# Minibinder Mutations against GTP Cyclohydrolase 1

The target is GTP cyclohydrolase 1 from Fokinia, possibly a single domain of it.

Target sequence: MSKVKEHEIENSIRKILEYIGENPDREGLSETPKRVVKAFKEYFSGYNQNHHEILGKTFTETAGYSDMIALTNLRVQSHCEHHIAPITGQAIVAYIPKNAVVGISKISRLVSMYSHRLQLQERLTKQILDAIDEVLTPYGTAVYISASHSCLSKRGICDDEAMVQTFAFSGDFLNSQLDYKQRFIALTQRV

Starting binder, the first template: GEVFVAGAVDPNTGEVFYRIIYSDDDYPLRLEVMEVGKERNYDVIIILTSEDDLSDESIRAMFRQ

Nothing here was measured in a laboratory: the structures are computed, and each effect is called from how a structure prediction model scores the interface.

## S50P

How does S50P alter the way the binder recognises the target?

Result: Predicted recognition worsens.

S50 lies in the binder's strand 3 and has no steady contact with the target. The mutant has no reliably predicted placement, so its contacts cannot be read. Proline cannot donate a backbone hydrogen bond and is stiff, so it may disturb the strand itself. The template keeps S50.

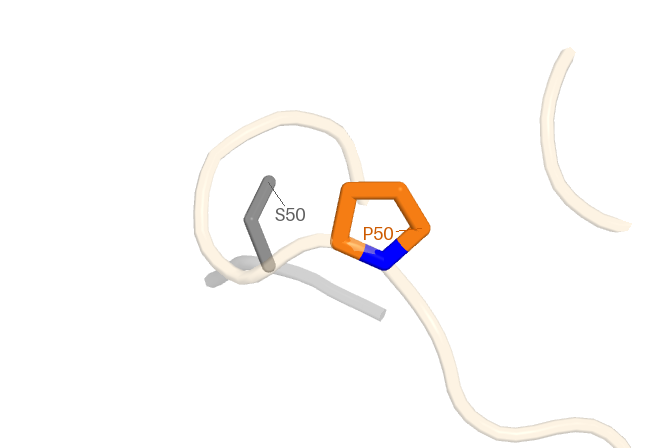
Close-up of S50P, with the old side chain in gray and the new one in orange; no target residue (blue) is close enough to be drawn. Dashes in these pictures mark polar contacts in a single prediction; the text goes by what most predictions agree on, which may be fewer bonds.

## Y42D, I46V and L48F

Is the binding of the binder to the target lower or higher after Y42D, I46V and L48F together?

Result: Lower, by a wide margin, in the prediction.

In the template, Y42 only grazes the target's Y65 from a loop. I46 and L48, in strand 3, do more: their backbones hydrogen-bond with the target strand at A70 and T72, and with N73 beside it, while their side chains meet L71, I104 and L74. The model cannot place the mutant with confidence, so no replacement contacts can be described. Aspartate does swap an aromatic ring for a charge, but the three mutations arrive together and none can be singled out. The template stands.

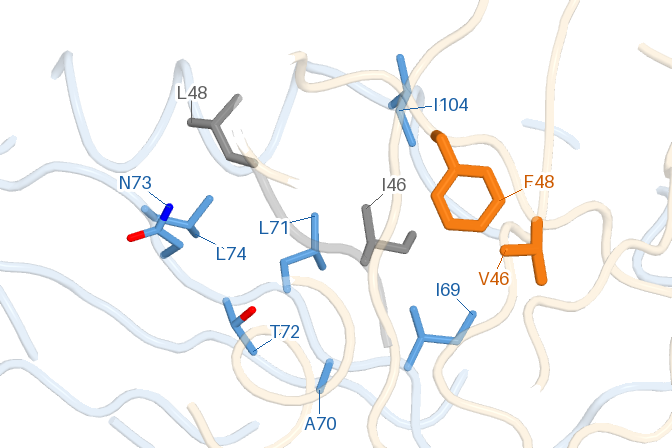
Close-up of L48F and I46V, laid onto the earlier design's pose, with target residues I69, A70, L71, T72, N73, L74 and I104.

## F4Y and Y27P

If the binder carried F4Y and Y27P, would its binding to the target get stronger?

Result: Yes, it is predicted to get stronger.

In strand 1, F4 touches the target's I104, S105 and S108; Y4 keeps the first two. In helix 1, Y27 touches F59 and V101 and its side chain hydrogen-bonds to the backbone of E61; P27 has no steady contact. Elsewhere, the binder's D24 gains a hydrogen bond to S105 but leaves K57 and F59, R30 reaches F59, and L31 loses A63. The new contacts around S105 may help, but the pair cannot be split here. Both mutations enter the template.

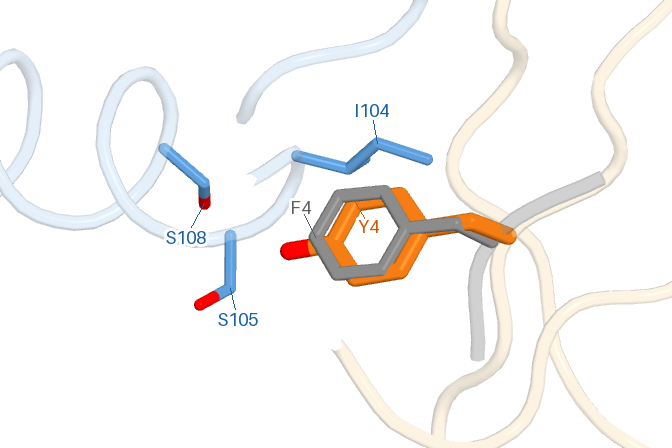
Close-up of F4Y, with target residues I104, S105 and S108.

## M34L and I46V

What is the net effect on binding when the template is altered to give the M34L and I46V variant?

Result: A large net loss in predicted binding.

M34 sits in helix 1 against the target's T62 and Y65. I46 sits in strand 3, paired with A70 and T72 and touching L71 and I104. Both mutations exchange one hydrophobic side chain for another, yet the model no longer finds a dependable pose. This mutant alone cannot say which change matters more. The template is unchanged.

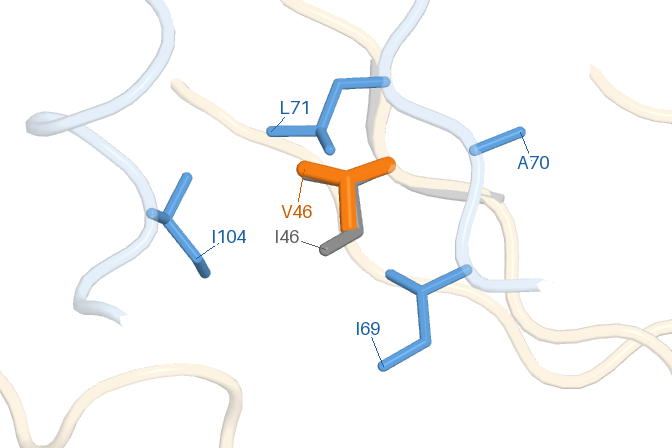
Close-up of I46V, with target residues I69, A70, L71 and I104.

## I46V

Statement: I46V would impair recognition of the target. True?

Result: True, recognition is predicted to be impaired, and severely.

Here the strand 3 mutation stands alone, and again the prediction yields no trustworthy pose. Valine is smaller than isoleucine, so it may fill the space by the target's L71 and I104 less well. That is an inference, since the mutant's own contacts are unavailable. I46 stays in the template.

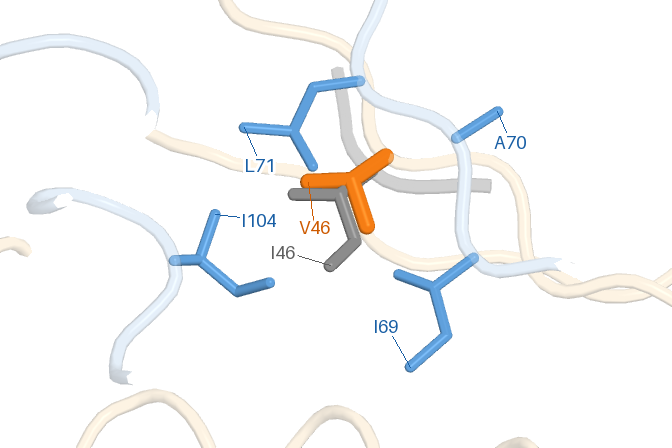
Close-up of I46V made alone, with target residues I69, A70, L71 and I104.

## E2Y, I45F and L48E

How does the combination E2Y, I45F and L48E alter the way the binder recognises the target?

Result: Predicted recognition worsens.

E2, in strand 1, forms a salt bridge with the target's R75; Y2 still touches R75 but carries no charge to pair with it. In strand 3, F45 meets T72, L187 and R190, where I45 met only L187. E48 keeps L48's contacts and adds a hydrogen bond to S108. Meanwhile helix 1 loosens: R30 loses F59, and L31 and M34 both lose T62. The missing charge pair may contribute, but the three mutations are not separated. None is carried forward.

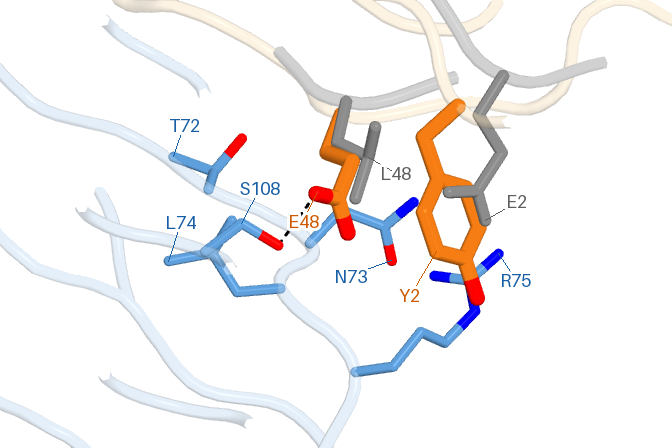
Close-up of L48E and E2Y, with target residues T72, N73, L74, R75 and S108.

## M34L

Is the binding of the binder to the target lower or higher after M34L?

Result: Lower, and by a large amount, as predicted.

On its own, this helix 1 mutation leaves the model without a confident complex. In the template, M34 rests on the target's T62 and Y65. Leucine is also hydrophobic, so loss of polarity or charge is no explanation, and the contacts do not supply another. The template retains M34.

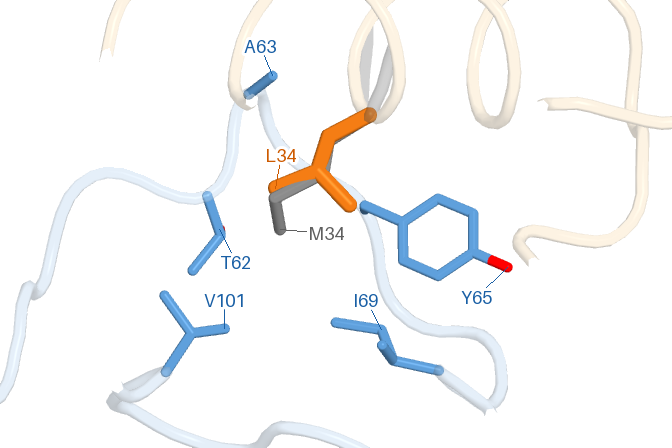
Close-up of M34L, with target residues T62, A63, Y65, I69 and V101.

## R30F

If the binder carried R30F, would its binding to the target get stronger?

Result: Yes, the prediction is for stronger binding.

R30, in helix 1, touches the target's F59. F30 turns to I69 and I104 instead, and a hydrophobic ring probably suits these two hydrophobic neighbours better than a charged arginine does. Nearby, Y4 gains S108, P27 gains F59 and L31 regains A63. There are costs too: Y42 and V44 each lose a backbone hydrogen bond, to Y65 and M68, and D43 loses some contact with R183. F30 joins the template.

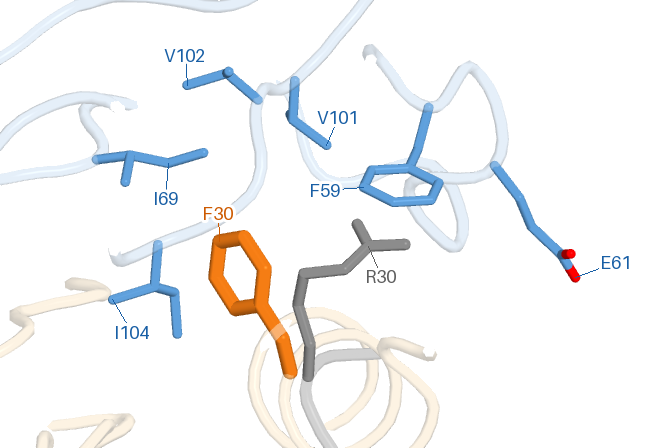
Close-up of R30F, with target residues F59, E61, I69, V101, V102 and I104.

## Y4G, L31A and D43A

What is the net effect on binding when the template is altered to give the Y4G, L31A and D43A variant?

Result: A large net loss in predicted binding.

All three mutations trim side chains that touch the target. Y4 meets I104, S105 and S108; L31, in helix 1, meets E61, T62 and A63; D43, in strand 3, forms a salt bridge with R183, though it also sits near the like-charged D67. The mutant has no dependable pose. Losing hydrophobic surface and a charge pair together plausibly explains the drop, without showing which loss weighs most. The template keeps all three residues.

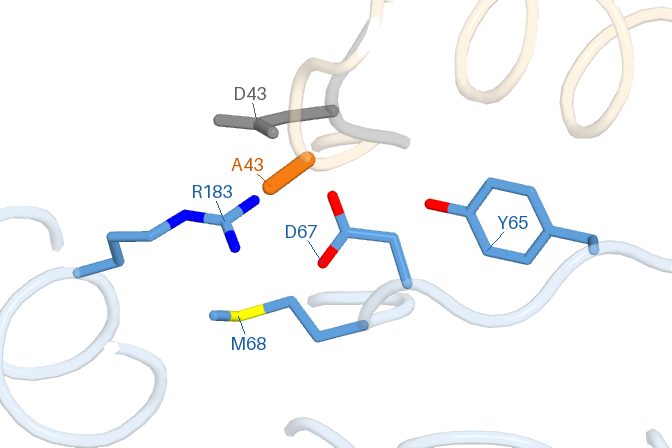
Close-up of D43A, with target residues Y65, D67, M68 and R183.

## Y4F

Statement: Y4F would impair recognition of the target. True?

Result: Not true; recognition is predicted to hold steady.

This restores the starting residue in strand 1. F4 and Y4 touch the same target residues: I104, S105 and S108. The aromatic ring is common to both, so it probably matters more here than tyrosine's hydroxyl. With no gain, the template stays with Y4.

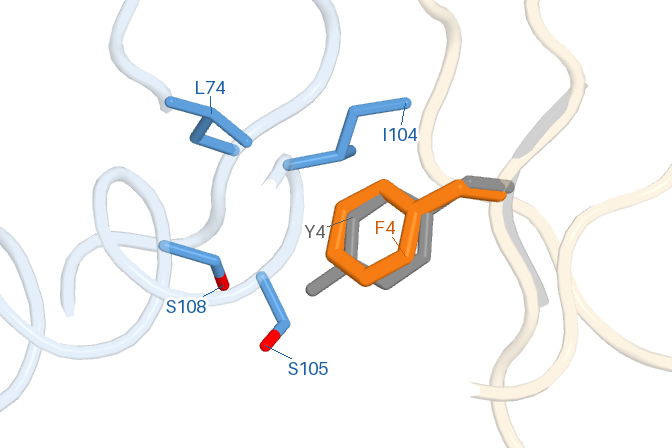
Close-up of Y4F, with target residues L74, I104, S105 and S108.

## G37T

How does G37T alter the way the binder recognises the target?

Result: Predicted recognition worsens greatly.

G37 is in helix 1 and only grazes the target's Y65, as does T37. The change shows up elsewhere: L31 loses E61, T62 and A63 altogether, while M34 gains I69 and D43 gains contact with M68. Threonine is much bulkier than glycine and may push the helix out of its best fit. G37 remains in the template.

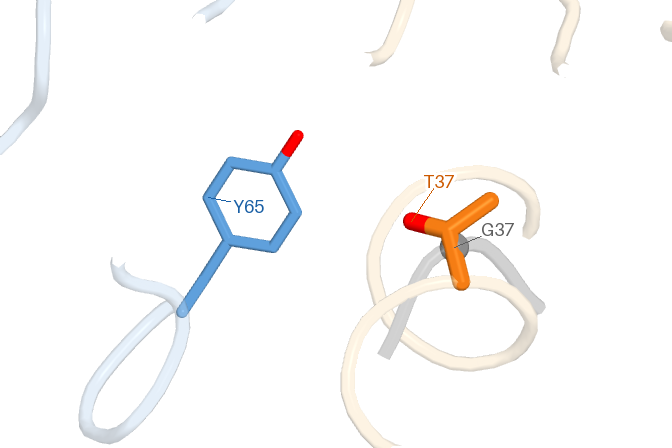
Close-up of G37T, with target residue Y65.

## L31F

Is the binding of the binder to the target lower or higher after L31F?

Result: Neither; it is predicted to be essentially the same.

L31 touches the target's E61, T62 and A63 from helix 1. F31 gives these up and meets F59, while the neighbouring E35 loses A63. One aromatic contact may offset the several that disappear, since both side chains are large and hydrophobic. The template goes on with L31.

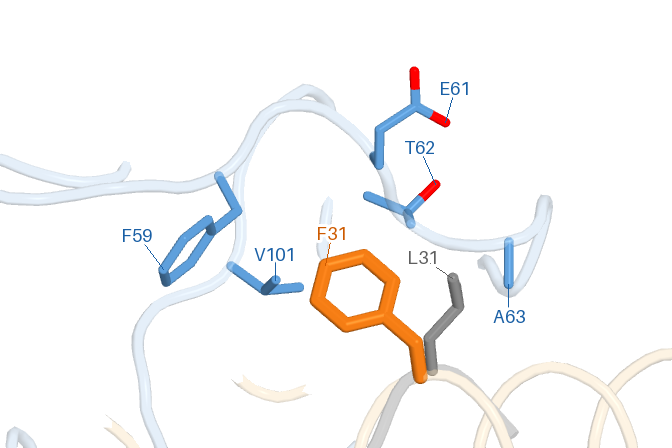
Close-up of L31F, with target residues F59, E61, T62, A63 and V101.

## I46V on the F30 template

If the binder now carried I46V, would its binding to the target get stronger?

Result: No, it is predicted to weaken instead.

The strand 3 mutation is tested again, now beside F30. This time the pose can be read, and V46 keeps every listed contact: backbone hydrogen bonds with A70 and T72, and side-chain contact with L71 and I104. The contact list therefore does not explain the loss. Valine's smaller size, filling the same space less fully, remains a reasonable inference. I46 is kept.

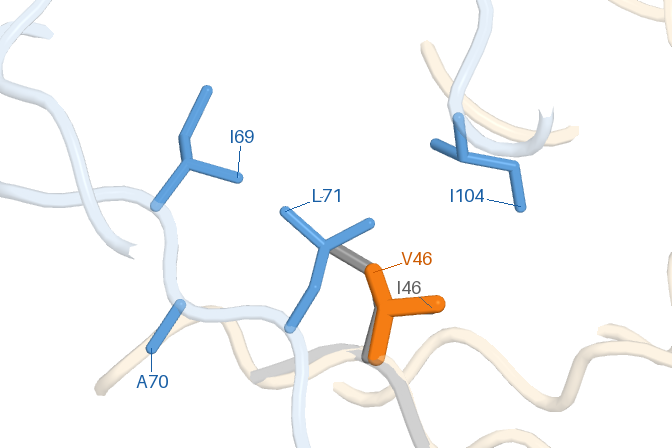
Close-up of I46V on the later template, with target residues I69, A70, L71 and I104.

## I45Y

What is the net effect on binding when the template is altered to give the I45Y variant?

Result: A large net loss in predicted binding.

I45, in strand 3, lightly touches the target's A70, T72, L187 and R190. Y45 keeps only faint contact with A70 and R190. L31 also loses A63, and V44 loses I69. Tyrosine is larger and more polar than isoleucine, which may suit this spot poorly, though such light contacts hardly account for so large a drop. The template keeps I45.

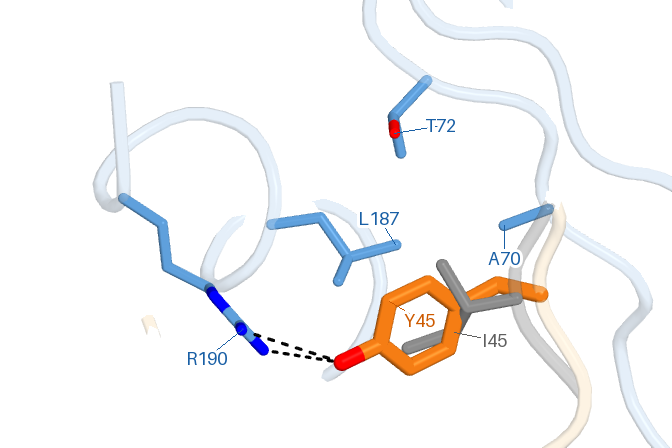
Close-up of I45Y, with target residues A70, T72, L187 and R190.

## P27Y

Statement: P27Y would impair recognition of the target. True?

Result: Not true; recognition is predicted to improve.

The starting tyrosine returns to helix 1. Y27 keeps P27's contact with the target's F59 and adds a side-chain hydrogen bond to the backbone of E61, a polar link proline's side chain cannot make. D24 also gains a salt bridge with K106, while M34 loses V101. The added polar contacts probably help. Y27 enters the template, alongside Y4 and F30.

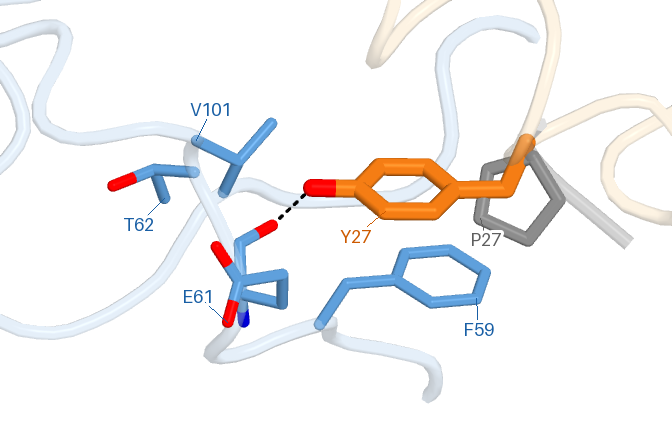
Close-up of P27Y, with target residues F59, E61, T62 and V101.

## F30N, M34F and L48I

How does the combination F30N, M34F and L48I alter the way the binder recognises the target?

Result: Predicted recognition worsens greatly.

In helix 1, F30 touches the target's I69, V101 and I104; N30 keeps only I104. F34 holds M34's contacts with T62 and Y65 and adds I69. In strand 3, I48 keeps all of L48's contacts. Further away, Y4 loses S108, D24 loses its salt bridge with K106, and L31 loses A63. Putting polar asparagine among hydrophobic residues is a plausible cause, but the trio is not separated. The template is untouched.

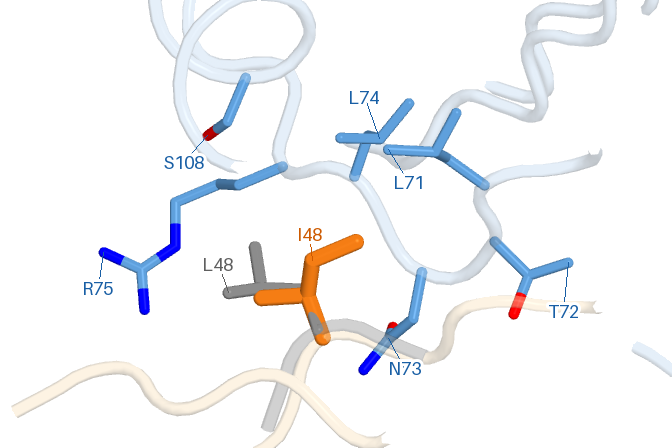
Close-up of L48I, with target residues L71, T72, N73, L74, R75 and S108.

## M34L, E35R and G37A

Is the binding of the binder to the target lower or higher after M34L, E35R and G37A together?

Result: Higher, according to the prediction.

All three mutations are in helix 1. L34 keeps M34's contacts with the target's T62 and Y65, and R35 keeps E35's contact with A63. A37 rests on Y65, which G37 only grazed; alanine's small hydrophobic side chain may account for that. D24 loses its hydrogen bond to the backbone of S105. M34L failed alone on an earlier template, so its effect seems to depend on context, and the gain belongs to the group. All three are carried forward.

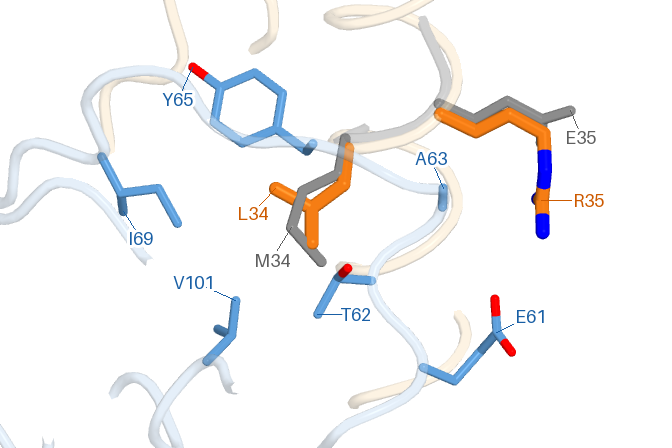
Close-up of M34L and E35R, with target residues E61, T62, A63, Y65, I69 and V101.

## The final design

The last mutant is the overall best, predicted to be far better than the starting binder. It differs from the start by F4Y, R30F, M34L, E35R and G37A; position 27 is tyrosine again.

Final binder sequence: GEVYVAGAVDPNTGEVFYRIIYSDDDYPLFLEVLRVAKERNYDVIIILTSEDDLSDESIRAMFRQ

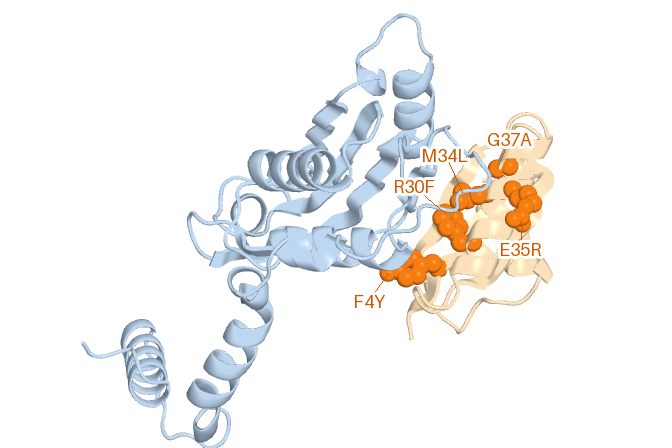
The whole final complex, with the target in pale blue, the binder in pale orange, and the side chains that differ from the start as orange spheres.

## What this target wants from a binder

The predictions favor a binder strand paired with the target's strand around A70 and T72. Position 46 should be isoleucine: valine loses each time it is tried. Position 45 also favors isoleucine over tyrosine. Leucine at 48 is the safe choice, although its replacements were tested only in company.

Helix 1 should offer hydrophobic surface. Phenylalanine at 30 suits the target's I69, V101 and I104. Position 31 accepts leucine or phenylalanine. Tyrosine at 27 is favored over proline on the later template, where it reaches both F59 and E61. Position 37 calls for something small: threonine is costly, while alanine appears in a successful group. Leucine at 34 is best treated as conditional, having succeeded only alongside R35 and A37.

In strand 1, position 4 wants an aromatic ring, with phenylalanine and tyrosine about equal. Acidic residues at 2, 24 and 43 can pair with the target's R75, K106 and R183. Keeping them is sensible, though no mutant isolates their worth.

Finally, avoid proline at 50, even though that residue does not touch the target: a position can matter without making a contact.